# Binder contacts on the helical face of an FCD domain

## The covered surface

The binder covers a mostly helical face of its target. Greasy side chains form the middle of this face, with acidic and basic residues scattered between and around them. The target is an FCD domain-containing protein from unclassified Clostridioides, and the sequence shown may be only one domain of it. The binder is a small helical protein that touches the target through its first two helices and the loop between them.

Every structure here, and every effect on binding, is computed by a model that predicts complexes and judges their interfaces; nothing has been measured.

Target sequence: MFQIRSAIEEFCTFLITSQYKETRAVETISKLKYLLDKQKYILLGDKNLNSFAEYDTLFHTTIVSYAQNTEFDKMFNNYMYRIKKISSRFLVT

Starting design: MSEETKIKFAKVNVEYEEFIIDGIFKNPELAIKARKIAIEAEESMQEGKEDLKKKFEEELEKLKKE

Structure prediction before any mutation:
Amino acid sequence: MFQIRSAIEEFCTFLITSQYKETRAVETISKLKYLLDKQKYILLGDKNLNSFAEYDTLFHTTIVSYAQNTEFDKMFNNYMYRIKKISSRFLVT
Amino acid sequence: MSEETKIKFAKVNVEYEEFIIDGIFKNPELAIKARKIAIEAEESMQEGKEDLKKKFEEELEKLKKE
Repeated sequence: MFQIRSAIEEFCTFLITSQYKETRAVETISKLKYLLDKQKYILLGDKNLNSFAEYDTLFHTTIVSYAQNTEFDKMFNNYMYRIKKISSRFLVT
Repeated sequence: MSEETKIKFAKVNVEYEEFIIDGIFKNPELAIKARKIAIEAEESMQEGKEDLKKKFEEELEKLKKE
């Protein structure tokens, strides 16, 4: 499970990086920055880890969705659902 | 697992995500390496290996210097 996630996220990060000047990549990077800013705001404020977890999940989902591959989306969403349910995604515990 | 530990890791996660964003425009190879290290550390922590939190923080600091 983790090996599949690592490969998918690495590939999608590479795609965004290699296409960083293209409009879709610029928009994706802007969304990632927004999601990061939300996480930073939470840590400066109430430190609500459930809300933090949701923005973190969206950050990674946004990276994976860049590939526009429904099989990557299915595999990644199933993995992220299990992690969110178990709370192991937020291994700050 | 203490709330303090959860918050400390959330802070490290934010530093990693910020590094990815900066690296995408300036150092794509470093952004890819940083993501790989973060995934490996997350997987190791799910196995309950407390020492790997410290190793993850050390590797992230090394990547920031590049």

In the starting model, binder helix 1 lies over a nonpolar strip of the target. I7 meets K47, A10 meets L43 and F52, V14 reaches L36, K40 and F52, and I21 sits among L32, K33, L36 and F59. E18 forms a salt bridge with the target's K40, and N13 hydrogen-bonds to D56. Helix 2 runs past T17 and F14 to the charged residues E9, E10 and R5, then F2. Each round below changes the running best, which is the starting design at first.

## Helix 1 and the connecting loop

Round 1 combines A10L + N13D + I24T, and predicted affinity is lower. The running best is kept. Its A10 rests on L43 and F52, its N13 hydrogen-bonds to D56, and its I24, in the loop, has no steady contact. The variant's own pose is uncertain, so its new contacts are unknown. One plausible problem is N13D, which sets an acid beside the acidic D56, but the three mutations are not separated.

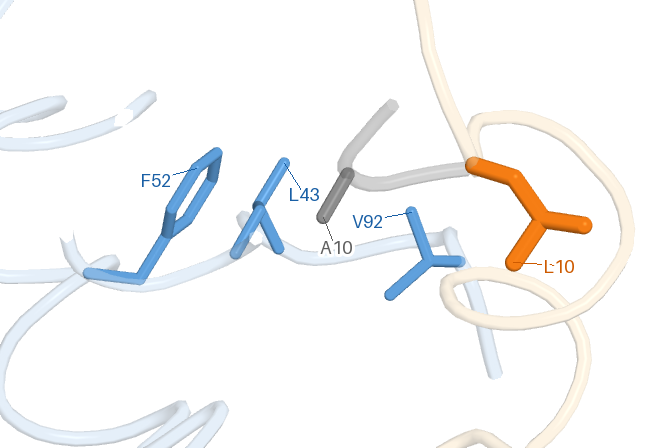
A10L laid onto the earlier design's pose, with the old side chain gray, the new one orange and the target's L43, F52 and V92 blue. The close-ups each come from a single predicted structure, whose polar contacts are dashed; the text follows the consensus of the predictions, so the two can differ.

Round 2 pairs I24Q + E43Q. The pair is predicted to impair binding and is dropped. I24 lies near the target's I16, Y20 and I29, while E43, on helix 2, rests on F2. Again the model settles on no clear pose for the variant. A polar glutamine probably suits the largely nonpolar surroundings of the loop less well than isoleucine, though E43Q may share the blame.

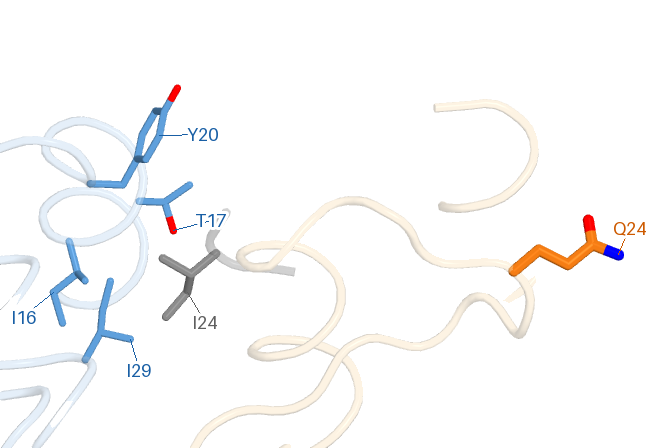
I24Q laid onto the earlier design's pose, near the target's I16, T17, Y20 and I29.

Round 3 brings in E3F + E17H, and the modelled interaction gets stronger. Both mutations join the running best. E3 hardly reaches the target, whereas F3 lies against K47 and L49. E17 has a hydrogen bond to Q39 but also sits near D56, a like charge; H17 gives up that hydrogen bond and contacts L36 and F59. Easing the repulsion from D56 may help, as may the new aromatic contact at F3, and the round cannot say which matters more.

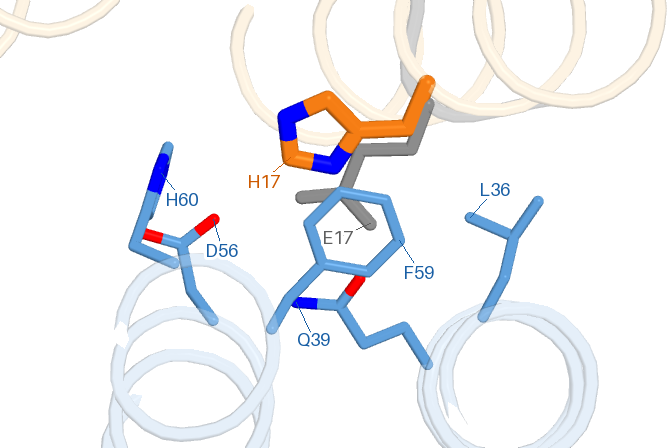
E17H beside the target's L36, Q39, D56, F59 and H60.

Round 4 carries I7P + A10L, and predicted affinity is much lower. Neither mutation is kept. In the running best, I7 covers K47 and L49 while A10 touches L43 and F52; the variant yields no trustworthy pose. Proline cannot supply the backbone hydrogen bond that a helix normally uses, so I7P probably disturbs helix 1. A10L is present too, so the loss is shared.

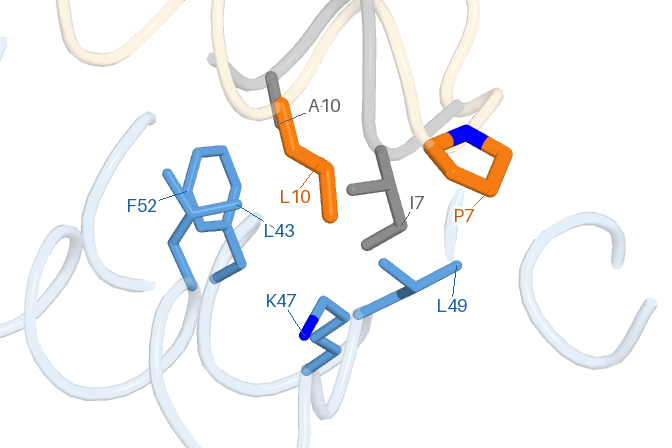
A10L and I7P near the target's L43, K47, L49 and F52.

## Helix 2 over F14 and F2

Round 5 makes one change, I32F, which is predicted to be deleterious. The running best stands. I32 sits in helix 2 against the target's E10 and F14, and no reliable placement emerges for F32. With a single mutation the effect belongs to this position, and the likeliest reason is size: the larger aromatic ring may not fit the space that isoleucine fills.

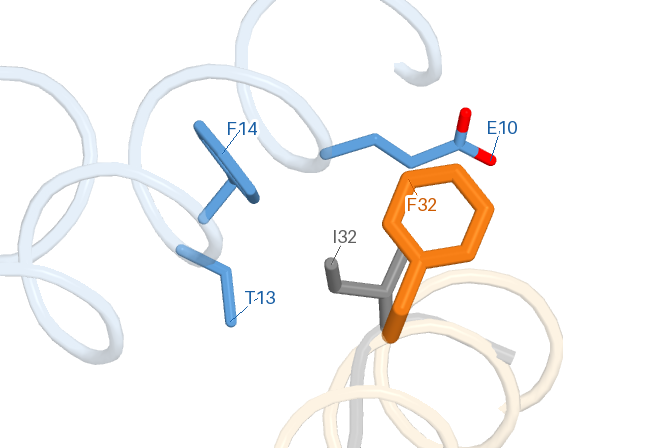
I32F near the target's E10, T13 and F14.

Round 6 joins E43R + E47K, and the modelled interaction gets weaker, so neither is adopted. At this stage E43 touches F2, forms a salt bridge with the target's R5 and hydrogen-bonds to Y79. E47 has no steady contact. The variant's pose is unclear, but arginine at 43 would replace an attraction to R5 with a like charge, which may account for part of the loss.

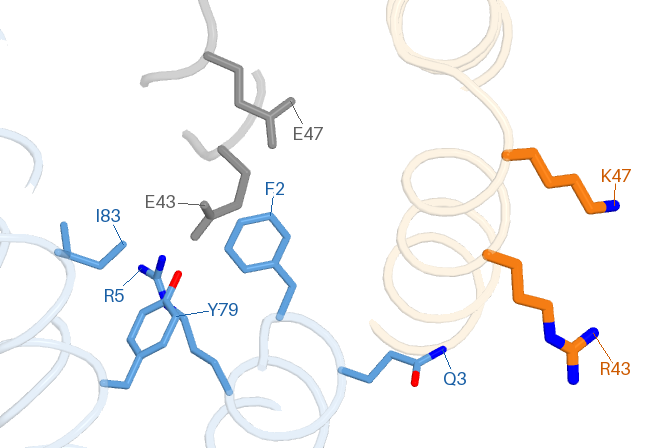
E43R and E47K laid onto the earlier design's pose, with the target's F2, Q3, R5, Y79 and I83.

## The nonpolar strip and the acidic pair

Round 7 sets I7L + I21E into helix 1, and together they are predicted to weaken binding severely. Both are discarded. I7 covers K47 and L49, and I21 is surrounded by L32, K33, L36 and F59. The variant has no dependable pose. Placing a charged glutamate among mostly nonpolar neighbours is a probable cause, although I7L is not tested apart from it.

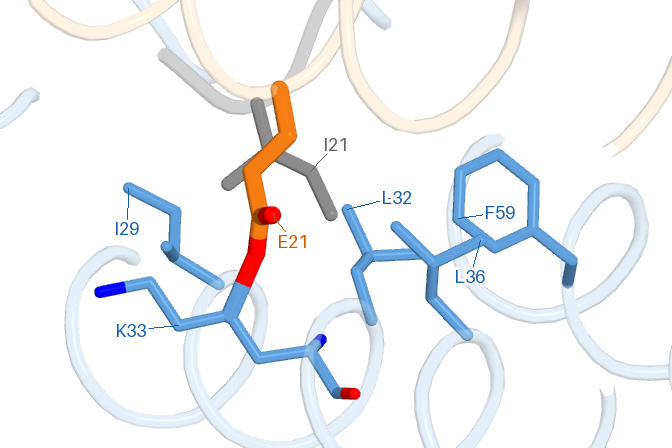
I21E near the target's I29, L32, K33, L36 and F59.

Round 8 merges F25G + K36R + I39L, and predicted affinity is much higher. All three enter the running best. G25 nearly loses the contact F25 had with Y20. R36 stays on E10, and L39 stays on R5, S6 and E9. Elsewhere, R35 loses its salt bridge with E9 and E43 loses its own with R5. The contacts therefore do not explain so large a gain, and no single mutation can claim it.

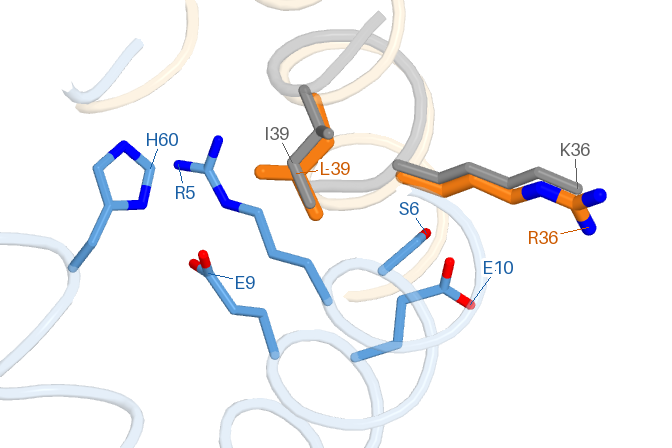
I39L and K36R near the target's R5, S6, E9, E10 and H60.

Round 9 applies R36Q + L39I, and the pair is predicted to be strongly deleterious. The running best keeps R36 and L39. Q36 still touches E10 but has no positive charge to offer it, a likely weakness. I39 remains on S6 and E9 but leaves R5. R35 regains its salt bridge with E9, which evidently does not make up for the rest in the model.

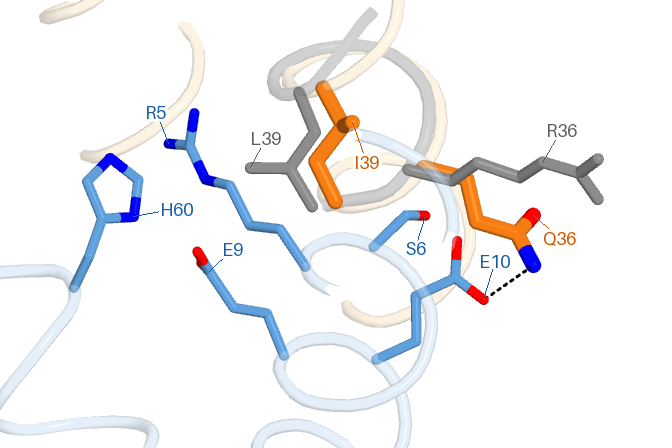
L39I and R36Q beside the target's R5, S6, E9, E10 and H60.

Round 10 consists of R35M alone and is predicted to be neutral, so the running best is unchanged. R35 contacts E9, E10 and T13; M35 contacts E9 and H60. H17 gains hydrogen bonds to Q39 and H60, while K6 loses its contact with F90. Here R35 has no salt bridge to lose, which may be why an uncharged side chain does about as well.

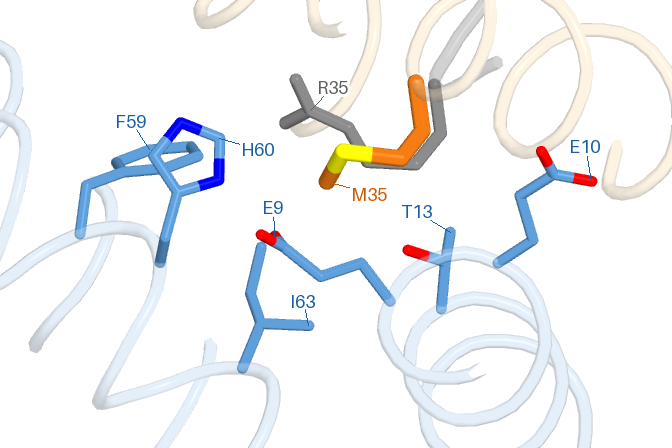
R35M with the target's E9, E10, T13, F59, H60 and I63.

## Helix 1 near D56, and the start of helix 2

Round 11 places N13L + V14P side by side in helix 1, and predicted affinity falls a long way. The pair is rejected. N13 hydrogen-bonds to D56, and V14 lies on L36, K40, L43 and F52. The variant's pose cannot be trusted. Proline in mid-helix is the more obvious suspect, since it interrupts backbone hydrogen bonding, but the effect of N13L is not isolated.

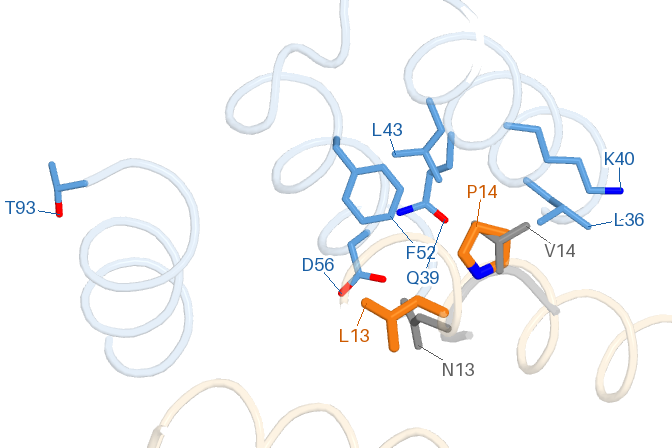
V14P and N13L near the target's L36, Q39, K40, L43, F52, D56 and T93.

Round 12 links I21V + A31P, which are predicted to impair binding and are left out. V21 keeps all of I21's neighbours: L32, K33, L36 and F59. P31 touches T13, where A31 only grazed T13 and T17. R35 and R36 even gain salt bridges with E9 and E10. The contacts do not account for the loss; a disturbed helix 2 is possible with proline at 31.

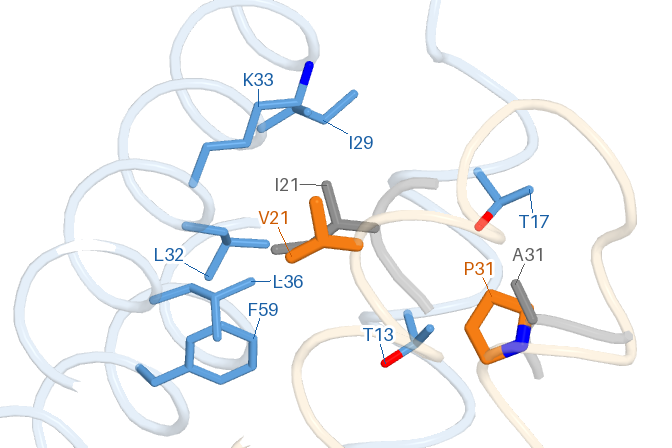
I21V and A31P with the target's T13, T17, I29, L32, K33, L36 and F59.

## The far end of helix 2

Round 13 changes one residue, Q46L, and the modelled interaction gets weaker. Q46 remains in the running best. It touches T93, whereas L46 turns to I83. R36 gains a salt bridge with E10, yet the prediction still drops. The target has S87, S88 and R89 nearby, so a purely nonpolar side chain may be a poor match for this polar edge.

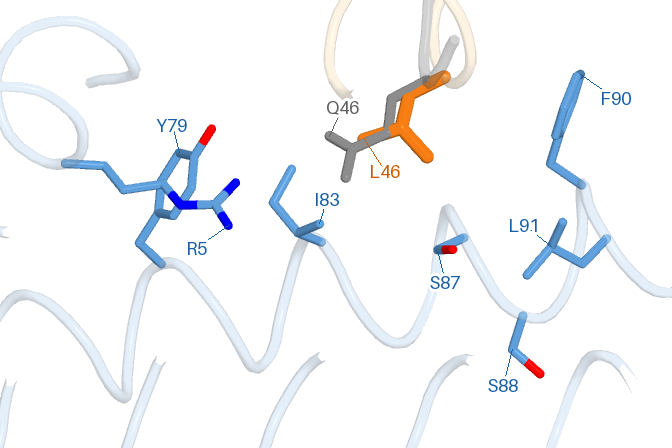
Q46L near the target's R5, Y79, I83, S87, S88, F90 and L91.

Round 14 unites A10N + Q46D and is predicted to strengthen binding. Both are carried forward. D46 hydrogen-bonds to S87 and forms a salt bridge with R89, a sensible pairing of opposite charges. N10 keeps F52 but leaves L43. There are losses too, as K6 leaves F90 and I7 leaves L49. The new polar contacts may drive the gain, but A10N is not separated from them.

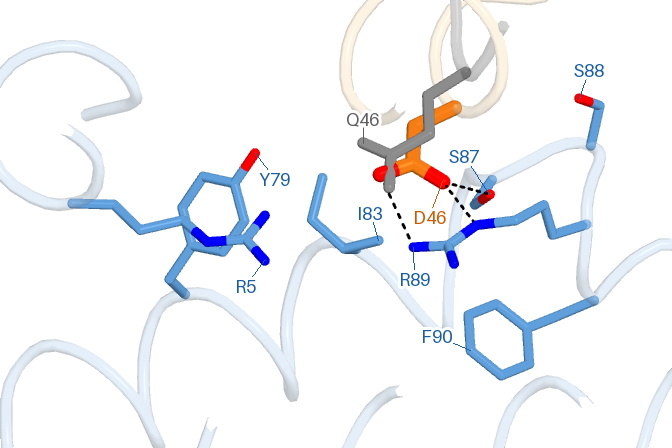
Q46D with the target's Y79, I83, S87, S88, R89, R5 and F90.

## D56 and the K47 corner

Round 15 introduces N13I by itself, and it is predicted to improve binding, so I13 is kept. The hydrogen bond from N13 to D56 disappears, and I13 scarcely touches that residue. L39 regains R5. The gain belongs to this mutation, but the contacts offer little explanation. They do suggest that the hydrogen bond to D56 is dispensable in the model.

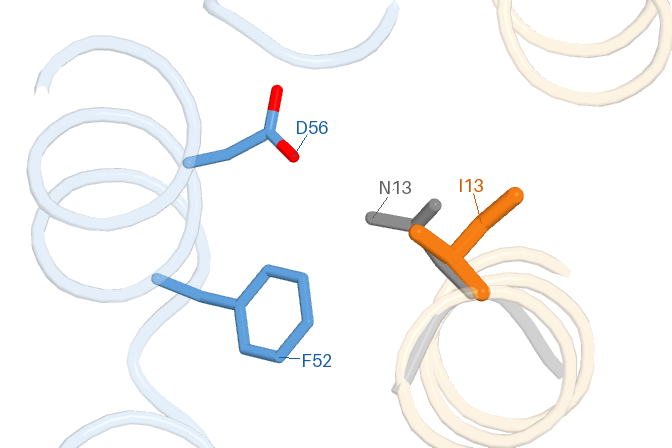
N13I near the target's F52 and D56.

Round 16 assembles F3Y + K11R + R36N, and predicted affinity is far lower. The running best retains F3, K11 and R36. Y3 stays on L49 and hydrogen-bonds to the backbone of K47. R11 stays on L43 but comes near K47, a like charge. N36 barely meets S6 and E10. Losing the positive charge opposite E10 is a reasonable suspect, as with R36Q, though three mutations act together.

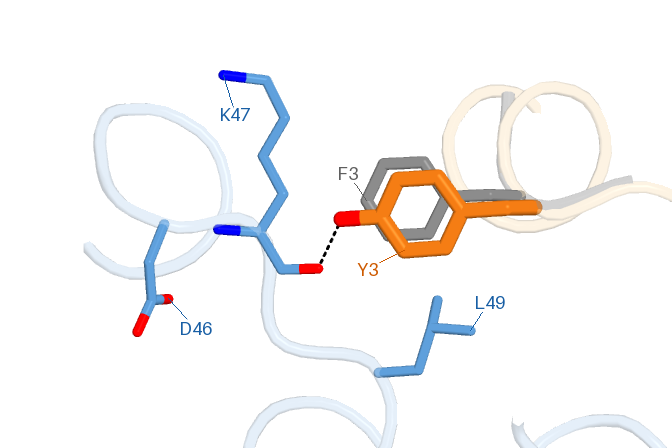
F3Y near the target's D46, K47 and L49.

## F14 and F2 revisited

Round 17 couples I32V + E43R, and predicted affinity is higher. Both are accepted. V32 keeps F14 and adds E10, and R43 remains on F2. Here E43 has no salt bridge with R5 to give up, unlike in round 6, which may be why arginine is now tolerated. The smaller valine may also suit its site, but the two effects are not separated.

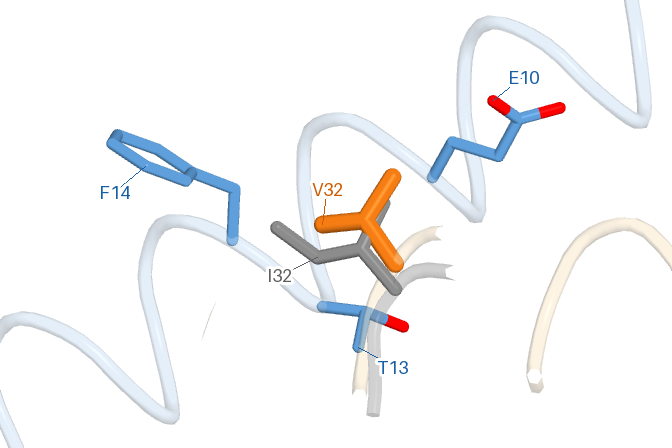
I32V near the target's E10, T13 and F14.

## The whole interface

The running best after round 17 is the overall best, and its predicted affinity is much higher than that of the starting design. It carries E3F, A10N, N13I, E17H, F25G, I32V, K36R, I39L, E43R and Q46D.

Final design: MSFETKIKFNKVIVEYHEFIIDGIGKNPELAVKARRIALEAERSMDEGKEDLKKKFEEELEKLKKE

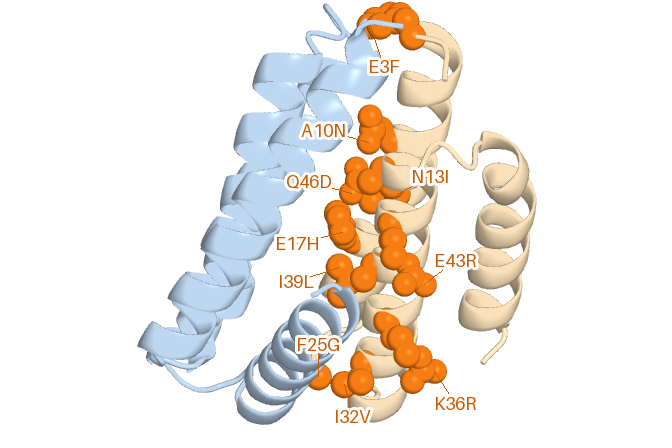
The whole final complex, with the target pale blue, the binder pale orange and the side chains that differ from the start shown as orange spheres.

## What this target wants from a binder

The predictions favor a nonpolar stripe along helix 1. I7, V14 and I21 cover the target's L43, L49, F52, L36, L32 and F59, and F3 adds an aromatic contact at K47 and L49. Every round that alters I7, V14 or I21 is predicted to do worse, though always with a second mutation present. Beside the stripe, E18 keeps its salt bridge with K40. Near D56, isoleucine at 13 is favored on its own evidence, while histidine at 17 is favored only as part of a pair.

In the loop, I24 sits among T17, Y20 and I29 in the final model, and both polar replacements belong to weaker variants. On helix 2, position 32 wants a modest aliphatic side chain against F14; phenylalanine alone is predicted to hurt. Position 36 appears to want a positive charge facing E10, and leucine at 39 accompanies the better predictions. E42 pairs with R5, and R43 rests on F2.

Some positions stay open. R35 can become methionine with little predicted change. Leucine at 46 is unfavorable by itself, but the case for aspartate is tentative, because D46 shows no contact in the final model. Leucine at 10 appears only in weaker combinations, and asparagine only in a stronger one.

What the predictions advise against is proline within either helix, an acid in the nonpolar stripe, and the loss of positive charge opposite E10. These cautions rest on combined mutations, so they are better treated as good first guesses than as settled rules.